Designing a minibinder against mouse lithostathine-2

This site on mouse lithostathine-2 mixes two kinds of chemistry. A helix and its neighboring strands display leucine, methionine and aromatic side chains among amides and carboxylates. A binder must cover the nonpolar surface while leaving the polar groups with water or a new partner. All structures and binding effects here are a model's predictions, untested by experiment.

Target sequence: QVAEEDFPLAEKDLPSAKINCPEGANAYGSYCYYLIEDRLTWGEADLFCQNMNAGHLVSILSQAESNFVASLVKESGTTASNVWTGLHDPKSNRRWHWSSGSLFLFKSWATGAPSTANRGYCVSLTSNTAYKKWKDENCEAQYSFVCKFRA

Starting binder, 77 residues: MDLKEFLEKHSDNVSVIEKSGHEWYVVKLDEDRKLTALDYRGIVFVAISDKKKNKLKLMRIHSDKFEEELEKFLEEQ

Backbone model:
Amino acid sequence: QVAEEDFPLAEKDLPSAKINCPEGANAYGSYCYYLIEDRLTWGEADLFCQNMNAGHLVSILSQAESNFVASLVKESGTTASNVWTGLHDPKSNRRWHWSSGSLFLFKSWATGAPSTANRGYCVSLTSNTAYKKWKDENCEAQYSFVCKFRA
Amino acid sequence: MDLKEFLEKHSDNVSVIEKSGHEWYVVKLDEDRKLTALDYRGIVFVAISDKKKNKLKLMRIHSDKFEEELEKFLEEQ
């Protein structure tokens, strides 16, 4: 017998598309994502995002989320070479933390990152990897960024 | 005047929240709308949310111009 009373086709494996994100933001899972094209330092960008409900610079916790964020940035038509994420090394000890406080397990470093010779302490997505890979950067660089927040 | 003084001049509903080592100002504009703001290193970051209309307005204002910009916005309400 097939899944009987708990086999509603319309609800099986549905994405959580019921999130009602404000205009300009894109929904994925339980969060809203907003590409901000203003260029700010990493610290300024994270504070900008914190003005939103539970907002921070984007944390990327899975391959699926990485693909979504890369598509969001690419489909914006931006020419930005770098886009800030919320990943940083606040104690300069190569221990990486998301500004959101999410657990750092998923990794998507570009070839040669994190640098051993020219170390950066904040992490961006790079256009030459279609925004799919990460590079450690000078935190004072002014880049566009993605905020991740709750509606 | 500073951001706190400005907001308190325009509203009786200003509160202060400490978050991430910073003082944020929260203004209840009405039942459905809220303004949050921070002055950081000469930049005033403002978010205005409207739950009824599902809108979010984001502003980044140089600290020497925030009174003019916010007054214009508040007057359009």

The binder meets the site mainly through its strands. Each design is compared with the parent, the best design so far, and its swaps carry forward only if it improves on that parent.

1. The design combines K19T, T36H and R60F. In the parent, Lys19 hydrogen-bonds to the backbone of target Gln50, Thr36 bonds to target Asn51, and Arg60 forms a salt bridge with target Asp38 while touching Leu40. Predicted affinity is lower. Phe60 covers target Ile36, Asp38, Leu40 and Phe48, but all three positions trade polar bonds for simple packing, which may explain the loss.

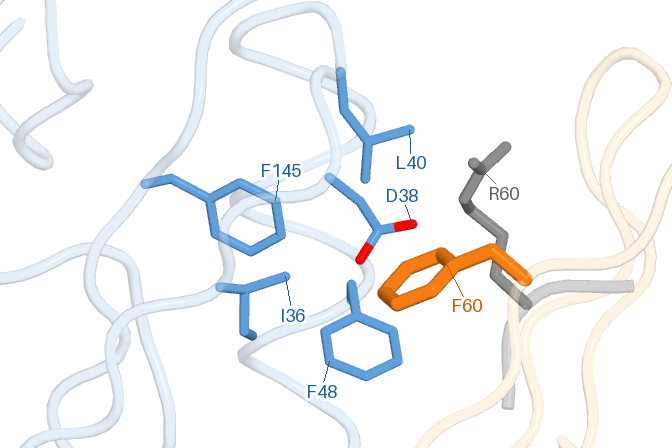
R60F with target Ile36, Asp38, Leu40 and Phe48; close-ups show the old side chain in gray, the new in orange and target residues in blue. Throughout, dashed lines are the polar contacts of just the one model drawn; the text follows the consensus of the predictions, so the two can differ.

2. The swaps are H22I, A37S and V46S. Binder His22 rests on target Leu47, while Ala37 and Val46 only graze target Asn51. The change is computed to be highly unfavorable. No reliable bound arrangement emerges, so contacts cannot explain it. Two serines replacing nonpolar strand residues might destabilize the binder's own sheet.

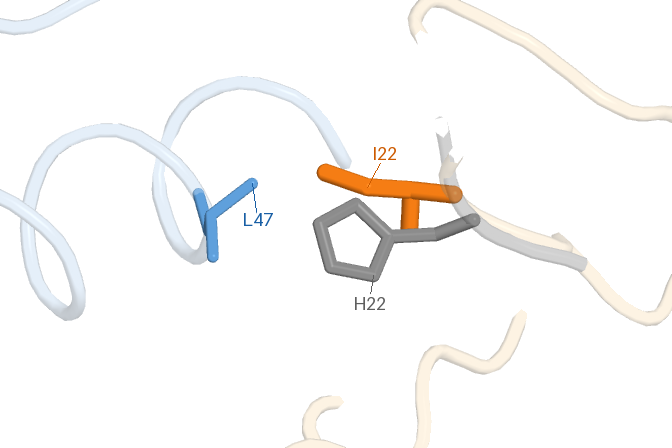
H22I near target Leu47, with the old binder overlaid on the new pose.

3. Next come S20Y, Y40F and V46M. Binder Ser20 hydrogen-bonds to target Gln50, Tyr40 lies against target Glu44 and Leu47, and Val46 scarcely reaches the target. The modelled interaction gets much weaker, and again the binder cannot be placed with confidence. Both this design and design 2 replace Val46, suggesting a structural role, though neither isolates it.

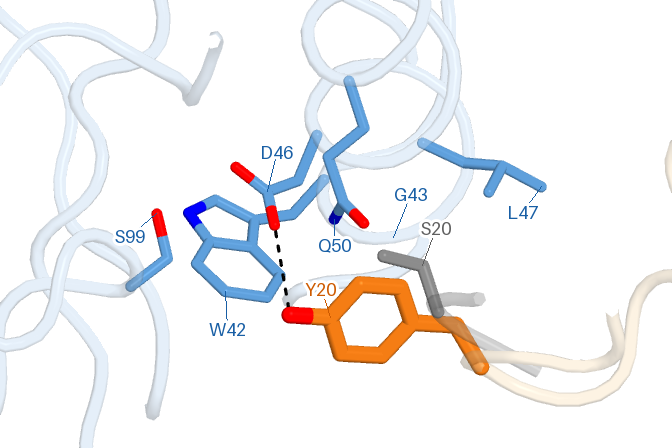
S20Y near target Trp42, Asp46, Leu47 and Gln50, with the old binder overlaid on the new pose.

4. This design carries T36R, L56W and R60L. Binder Thr36 and Arg60 bond to target Asn51 and Asp38, and Leu56 nestles among target Pro22, Met52 and Phe149. The swaps are predicted to diminish binding sharply. Arg36 loses the hydrogen bonds, Trp56 loses Phe149, and Leu60 gives up the salt bridge while reaching target Phe48. Excess bulk at positions 36 and 56 is a plausible cause.

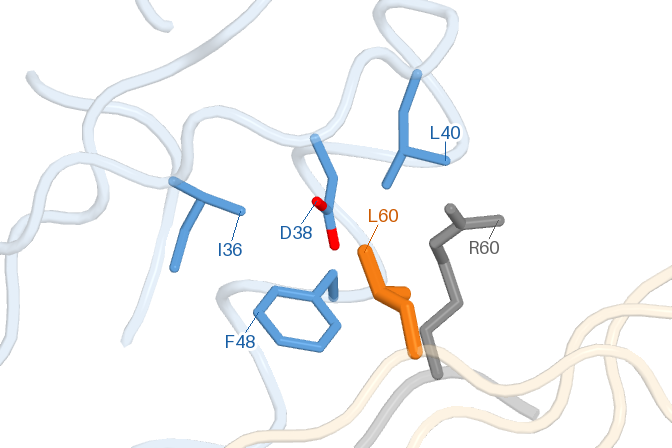
R60L with target Ile36, Asp38, Leu40 and Phe48.

5. The swaps are D2S, L38V and I43K. Binder Asp2 has no persistent target contact, Leu38 touches target Leu47, and Ile43 brushes target Glu44. Predicted affinity is much higher, and this design becomes the parent. Lys43 forms a salt bridge with Glu44 and lies along target Leu40, which binder Phe45 now also reaches. Val38 has only a glancing contact with target Asn51. The charge pair may help, or the smaller, strand-favoring valine may let the sheet settle; their contributions are not separated.

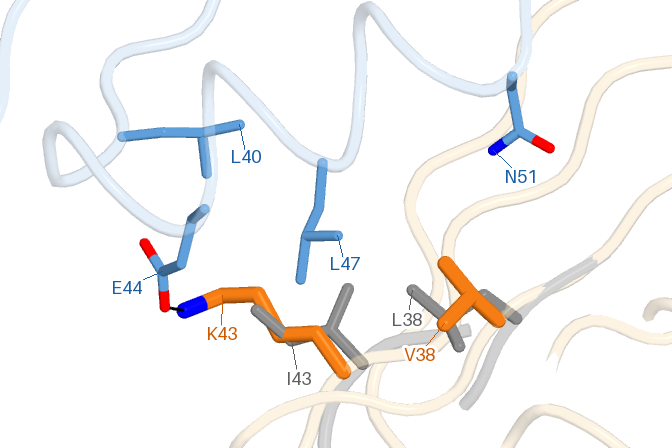
I43K and L38V with target Leu40, Glu44, Leu47 and Asn51.

6. L56F and R60H alter the leucine beside target Pro22, Met52 and Phe149 and the arginine paired with target Asp38. Predicted affinity is about the same, so the parent stays. Phe56 keeps those neighbors and adds target Tyr34, while His60 hydrogen-bonds to Asp38 and touches target Phe48. Binder Phe45 loses target Leu40 and Leu47, perhaps offsetting the gains.

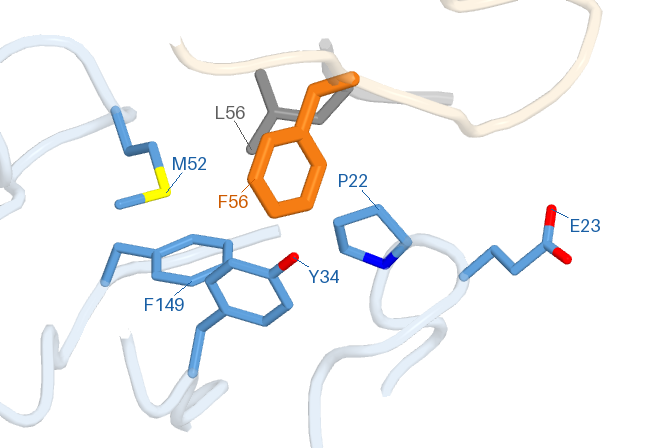
L56F with target Pro22, Glu23, Tyr34, Met52 and Phe149.

7. W24S and F45S replace two aromatics. Binder Trp24 covers target Leu47, Gln50 and Asn51, and Phe45 spans target Leu40, Glu44, Leu47 and Phe48. The pair is computed to be strongly unfavorable. Ser24 makes no lasting contact, and Ser45 retains only Phe48 and a backbone hydrogen bond to Asn51. Serine is probably too small and polar to cover this helix face.

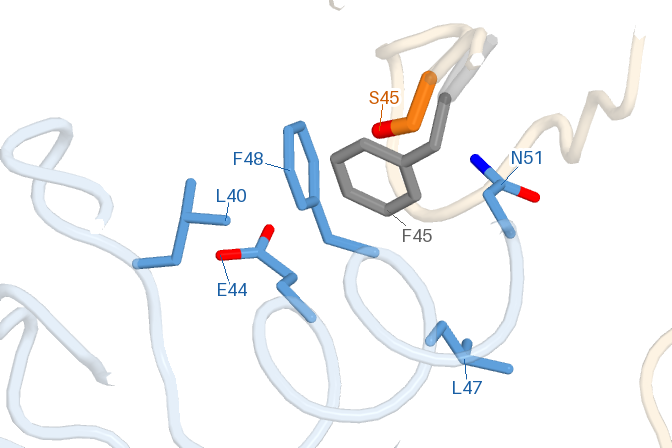
F45S with target Leu40, Glu44, Leu47, Phe48 and Asn51.

8. The design introduces S20T, V38N and Y40N. Binder Ser20 bonds to target Gln50, Val38 skims target Asn51, and Tyr40 covers target Glu44 and Leu47. The modelled interaction gets far weaker. Thr20 keeps its bond and Asn38 gains one to Asn51, but Asn40 hardly reaches its neighbors, and binder Phe45 loses both target leucines. Added hydrogen bonds apparently cannot repay the lost packing.

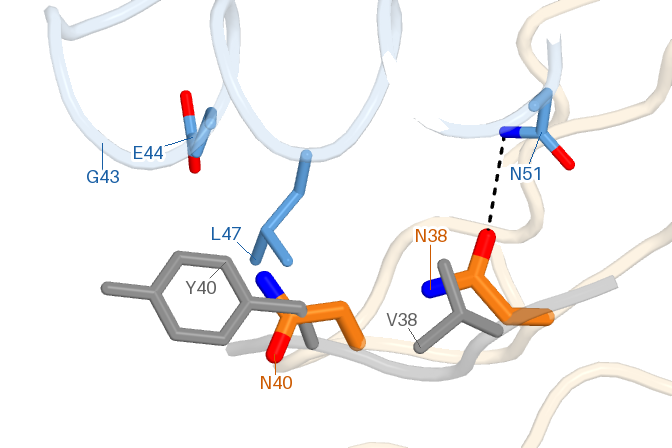
Y40N and V38N with target Gly43, Glu44, Leu47 and Asn51.

9. Here the swaps are Y40F, R41N and K43I. Binder Tyr40 contacts target Glu44 and Leu47, while Arg41 and Lys43 form salt bridges with target Glu140 and Glu44. Predicted affinity is much lower. Phe40 preserves the ring contacts, but both bridges vanish, as does that between binder Arg60 and target Asp38. Either the combined loss of charge pairs or the missing tyrosine hydroxyl could be responsible.

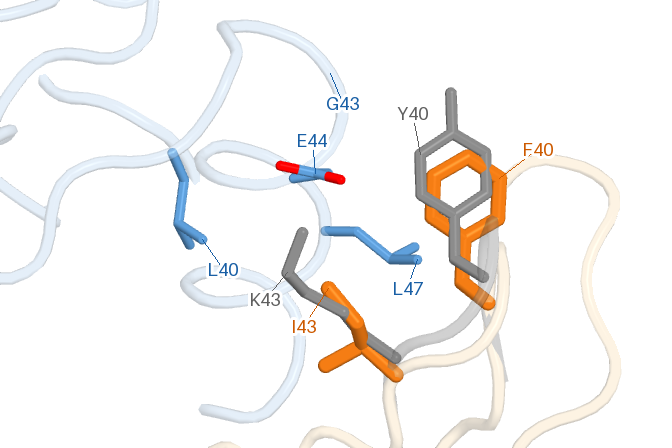
Y40F and K43I with target Leu40, Gly43, Glu44 and Leu47.

10. The design combines W24H, A47Q and L58I. Binder Trp24 lies over target Leu47, Gln50 and Asn51, Ala47 touches Asn51, and Leu58 meets target Tyr34, Phe48 and Met52. These swaps are predicted to diminish binding. His24 and Gln47 gain hydrogen bonds to the helix, but His24 leaves Leu47 and Ile58 leaves Met52. Polar groups pay to shed water, so the new bonds may be worth less than the packing they replace.

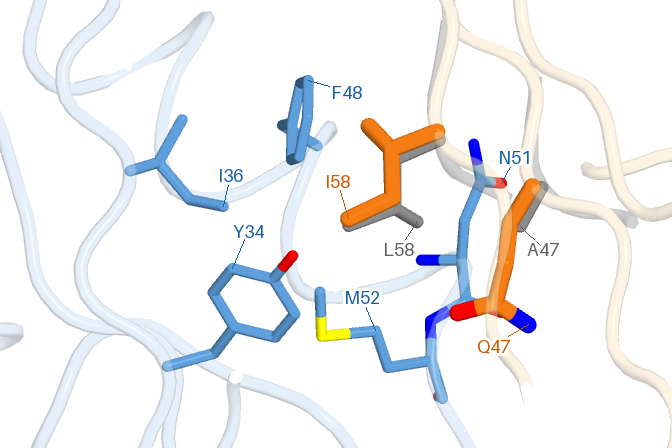
L58I and A47Q with target Tyr34, Ile36, Phe48, Asn51 and Met52.

11. T36H, N54Y and L56Y come together. Binder Thr36 bonds to target Asn51, Asn54 bonds to target Asn20 and the Cys21 backbone, and Leu56 contacts target Pro22, Met52 and Phe149. The result is computed to be very unfavorable. His36 still bonds to Asn51, but Tyr54 gives up its loop bonds to lie on Pro22 and Phe149, and Tyr56 now meets target Tyr34, Phe48 and Met52. The whole binder shifts, possibly to accommodate the larger rings.

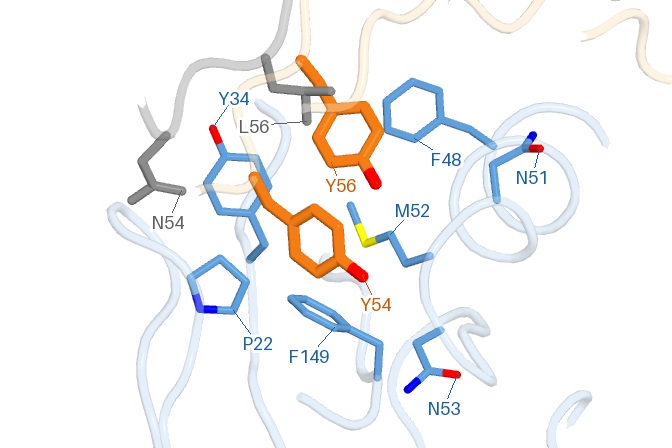
N54Y and L56Y with target Pro22, Tyr34, Phe48, Met52 and Phe149, the old binder overlaid on the new pose.

12. R41N and K43L replace the binder's salt-bridge partners for target Glu140 and Glu44. The modelled interaction is essentially unchanged, and the parent is retained. Asn41 hydrogen-bonds to Glu44, while Leu43 only brushes the target. These bridges therefore seem dispensable. That points toward L38V in design 5 and Y40F in design 9, although isoleucine at position 43 could itself be the liability in both comparisons.

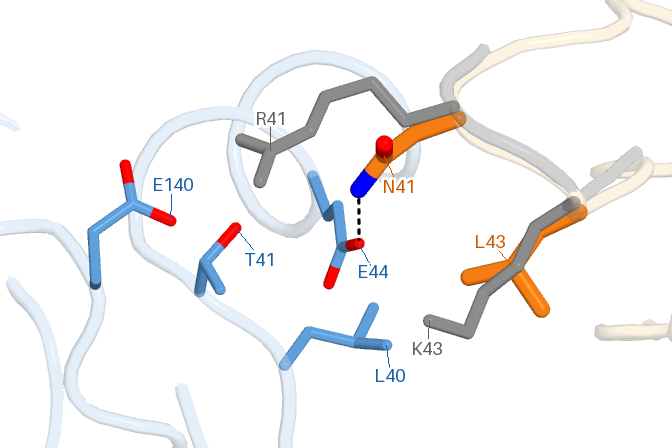
K43L and R41N with target Leu40, Thr41, Glu44 and Glu140.

13. The swaps are V38L, F45L and L58P. Binder Val38 grazes target Asn51, Phe45 spans target Leu40, Glu44, Leu47 and Phe48, and Leu58 meets target Tyr34, Phe48 and Met52. Predicted affinity is far lower. Leu38 makes only marginal contact, Leu45 misses Leu40 and Glu44, and Pro58 adds target Ile36. Binder Arg60 also loses its salt bridge. Removal of the Phe45 ring is a likely contributor, consistent with design 7.

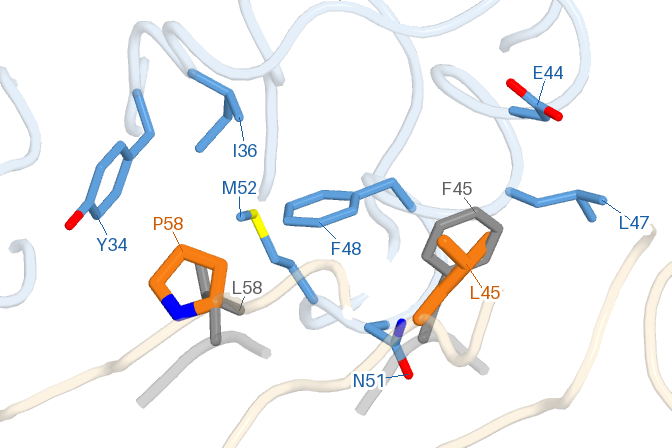
F45L and L58P with target Tyr34, Ile36, Glu44, Leu47, Phe48 and Met52.

14. T36S and R60V change the threonine bonded to target Asn51 and the arginine lying on target Asp38 and Leu40. The pair is predicted to boost binding and passes into the parent. Ser36 keeps the hydrogen bond, Val60 trades the salt bridge for contact with target Phe48, and binder Asn54 gains a backbone bond to target Glu23. A compact nonpolar residue may suit position 60. Phenylalanine and leucine also reach Phe48 in designs 1 and 4, but there the accompanying swaps remove hydrogen bonds to Asn51.

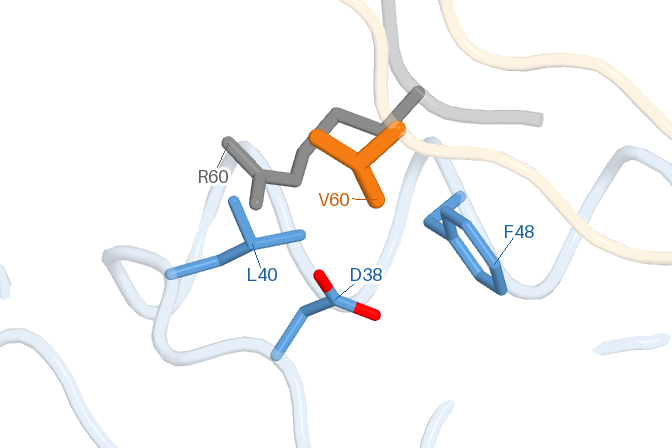
R60V with target Asp38, Leu40 and Phe48.

15. This design carries H22E, W24F and L58P. Binder His22 touches target Leu47, Trp24 covers target Leu47, Gln50 and Asn51, and Leu58 contacts target Tyr34, Phe48 and Met52. The modelled interaction gets slightly stronger, and the swaps are kept. All those contacts persist, Pro58 adds target Ile36, and binder Ala37 gains a backbone bond to Asn51. These additions may explain the small gain, and proline alone seems unlikely to account for design 13.

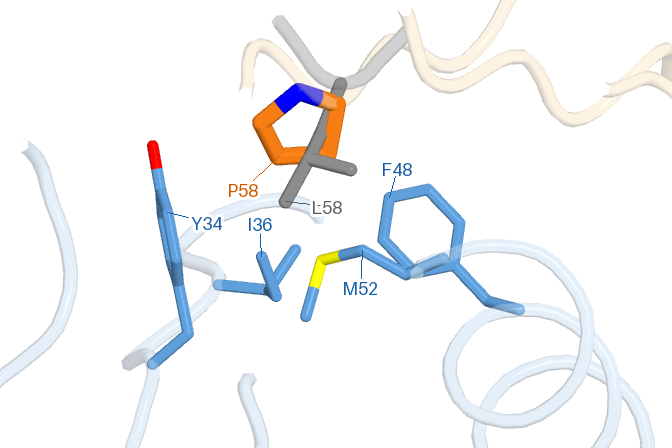
L58P with target Tyr34, Ile36, Phe48 and Met52.

Design 15 is the best overall, with a confidently modelled interface and much higher predicted affinity than the start. It carries D2S, H22E, W24F, T36S, L38V, I43K, L58P and R60V.

Final sequence: MSLKEFLEKHSDNVSVIEKSGEEFYVVKLDEDRKLSAVDYRGKVFVAISDKKKNKLKPMVIHSDKFEEELEKFLEEQ

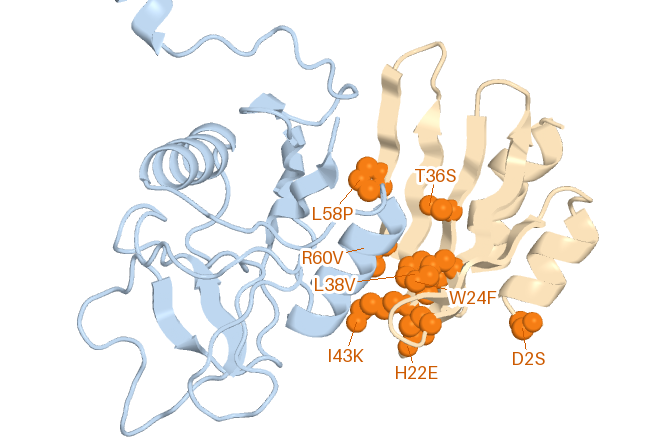
The final complex, with the target in pale blue, the binder in pale orange and side chains that differ from the start as orange spheres.

Because every design changes several residues, preferences at single positions remain inferences. The predictions favor aromatic cover for the target helix around Leu47 and Phe48: binder Phe45, Tyr40, and phenylalanine or tryptophan at 24, with a compact valine at 38. Along the adjoining nonpolar patch, they favor leucine or phenylalanine at binder position 56, proline or leucine at 58, and valine at 60. Small polar residues suit the margins, with serine or threonine at 36 bonding to target Asn51, and binder Asn54 bonding to the target loop from Asn20 to Glu23. Individual salt bridges appear optional. The predictions argue against trading aromatic packing for polar contacts, crowding binder positions 36 and 54, placing tryptophan or tyrosine at 56, and disturbing Val46.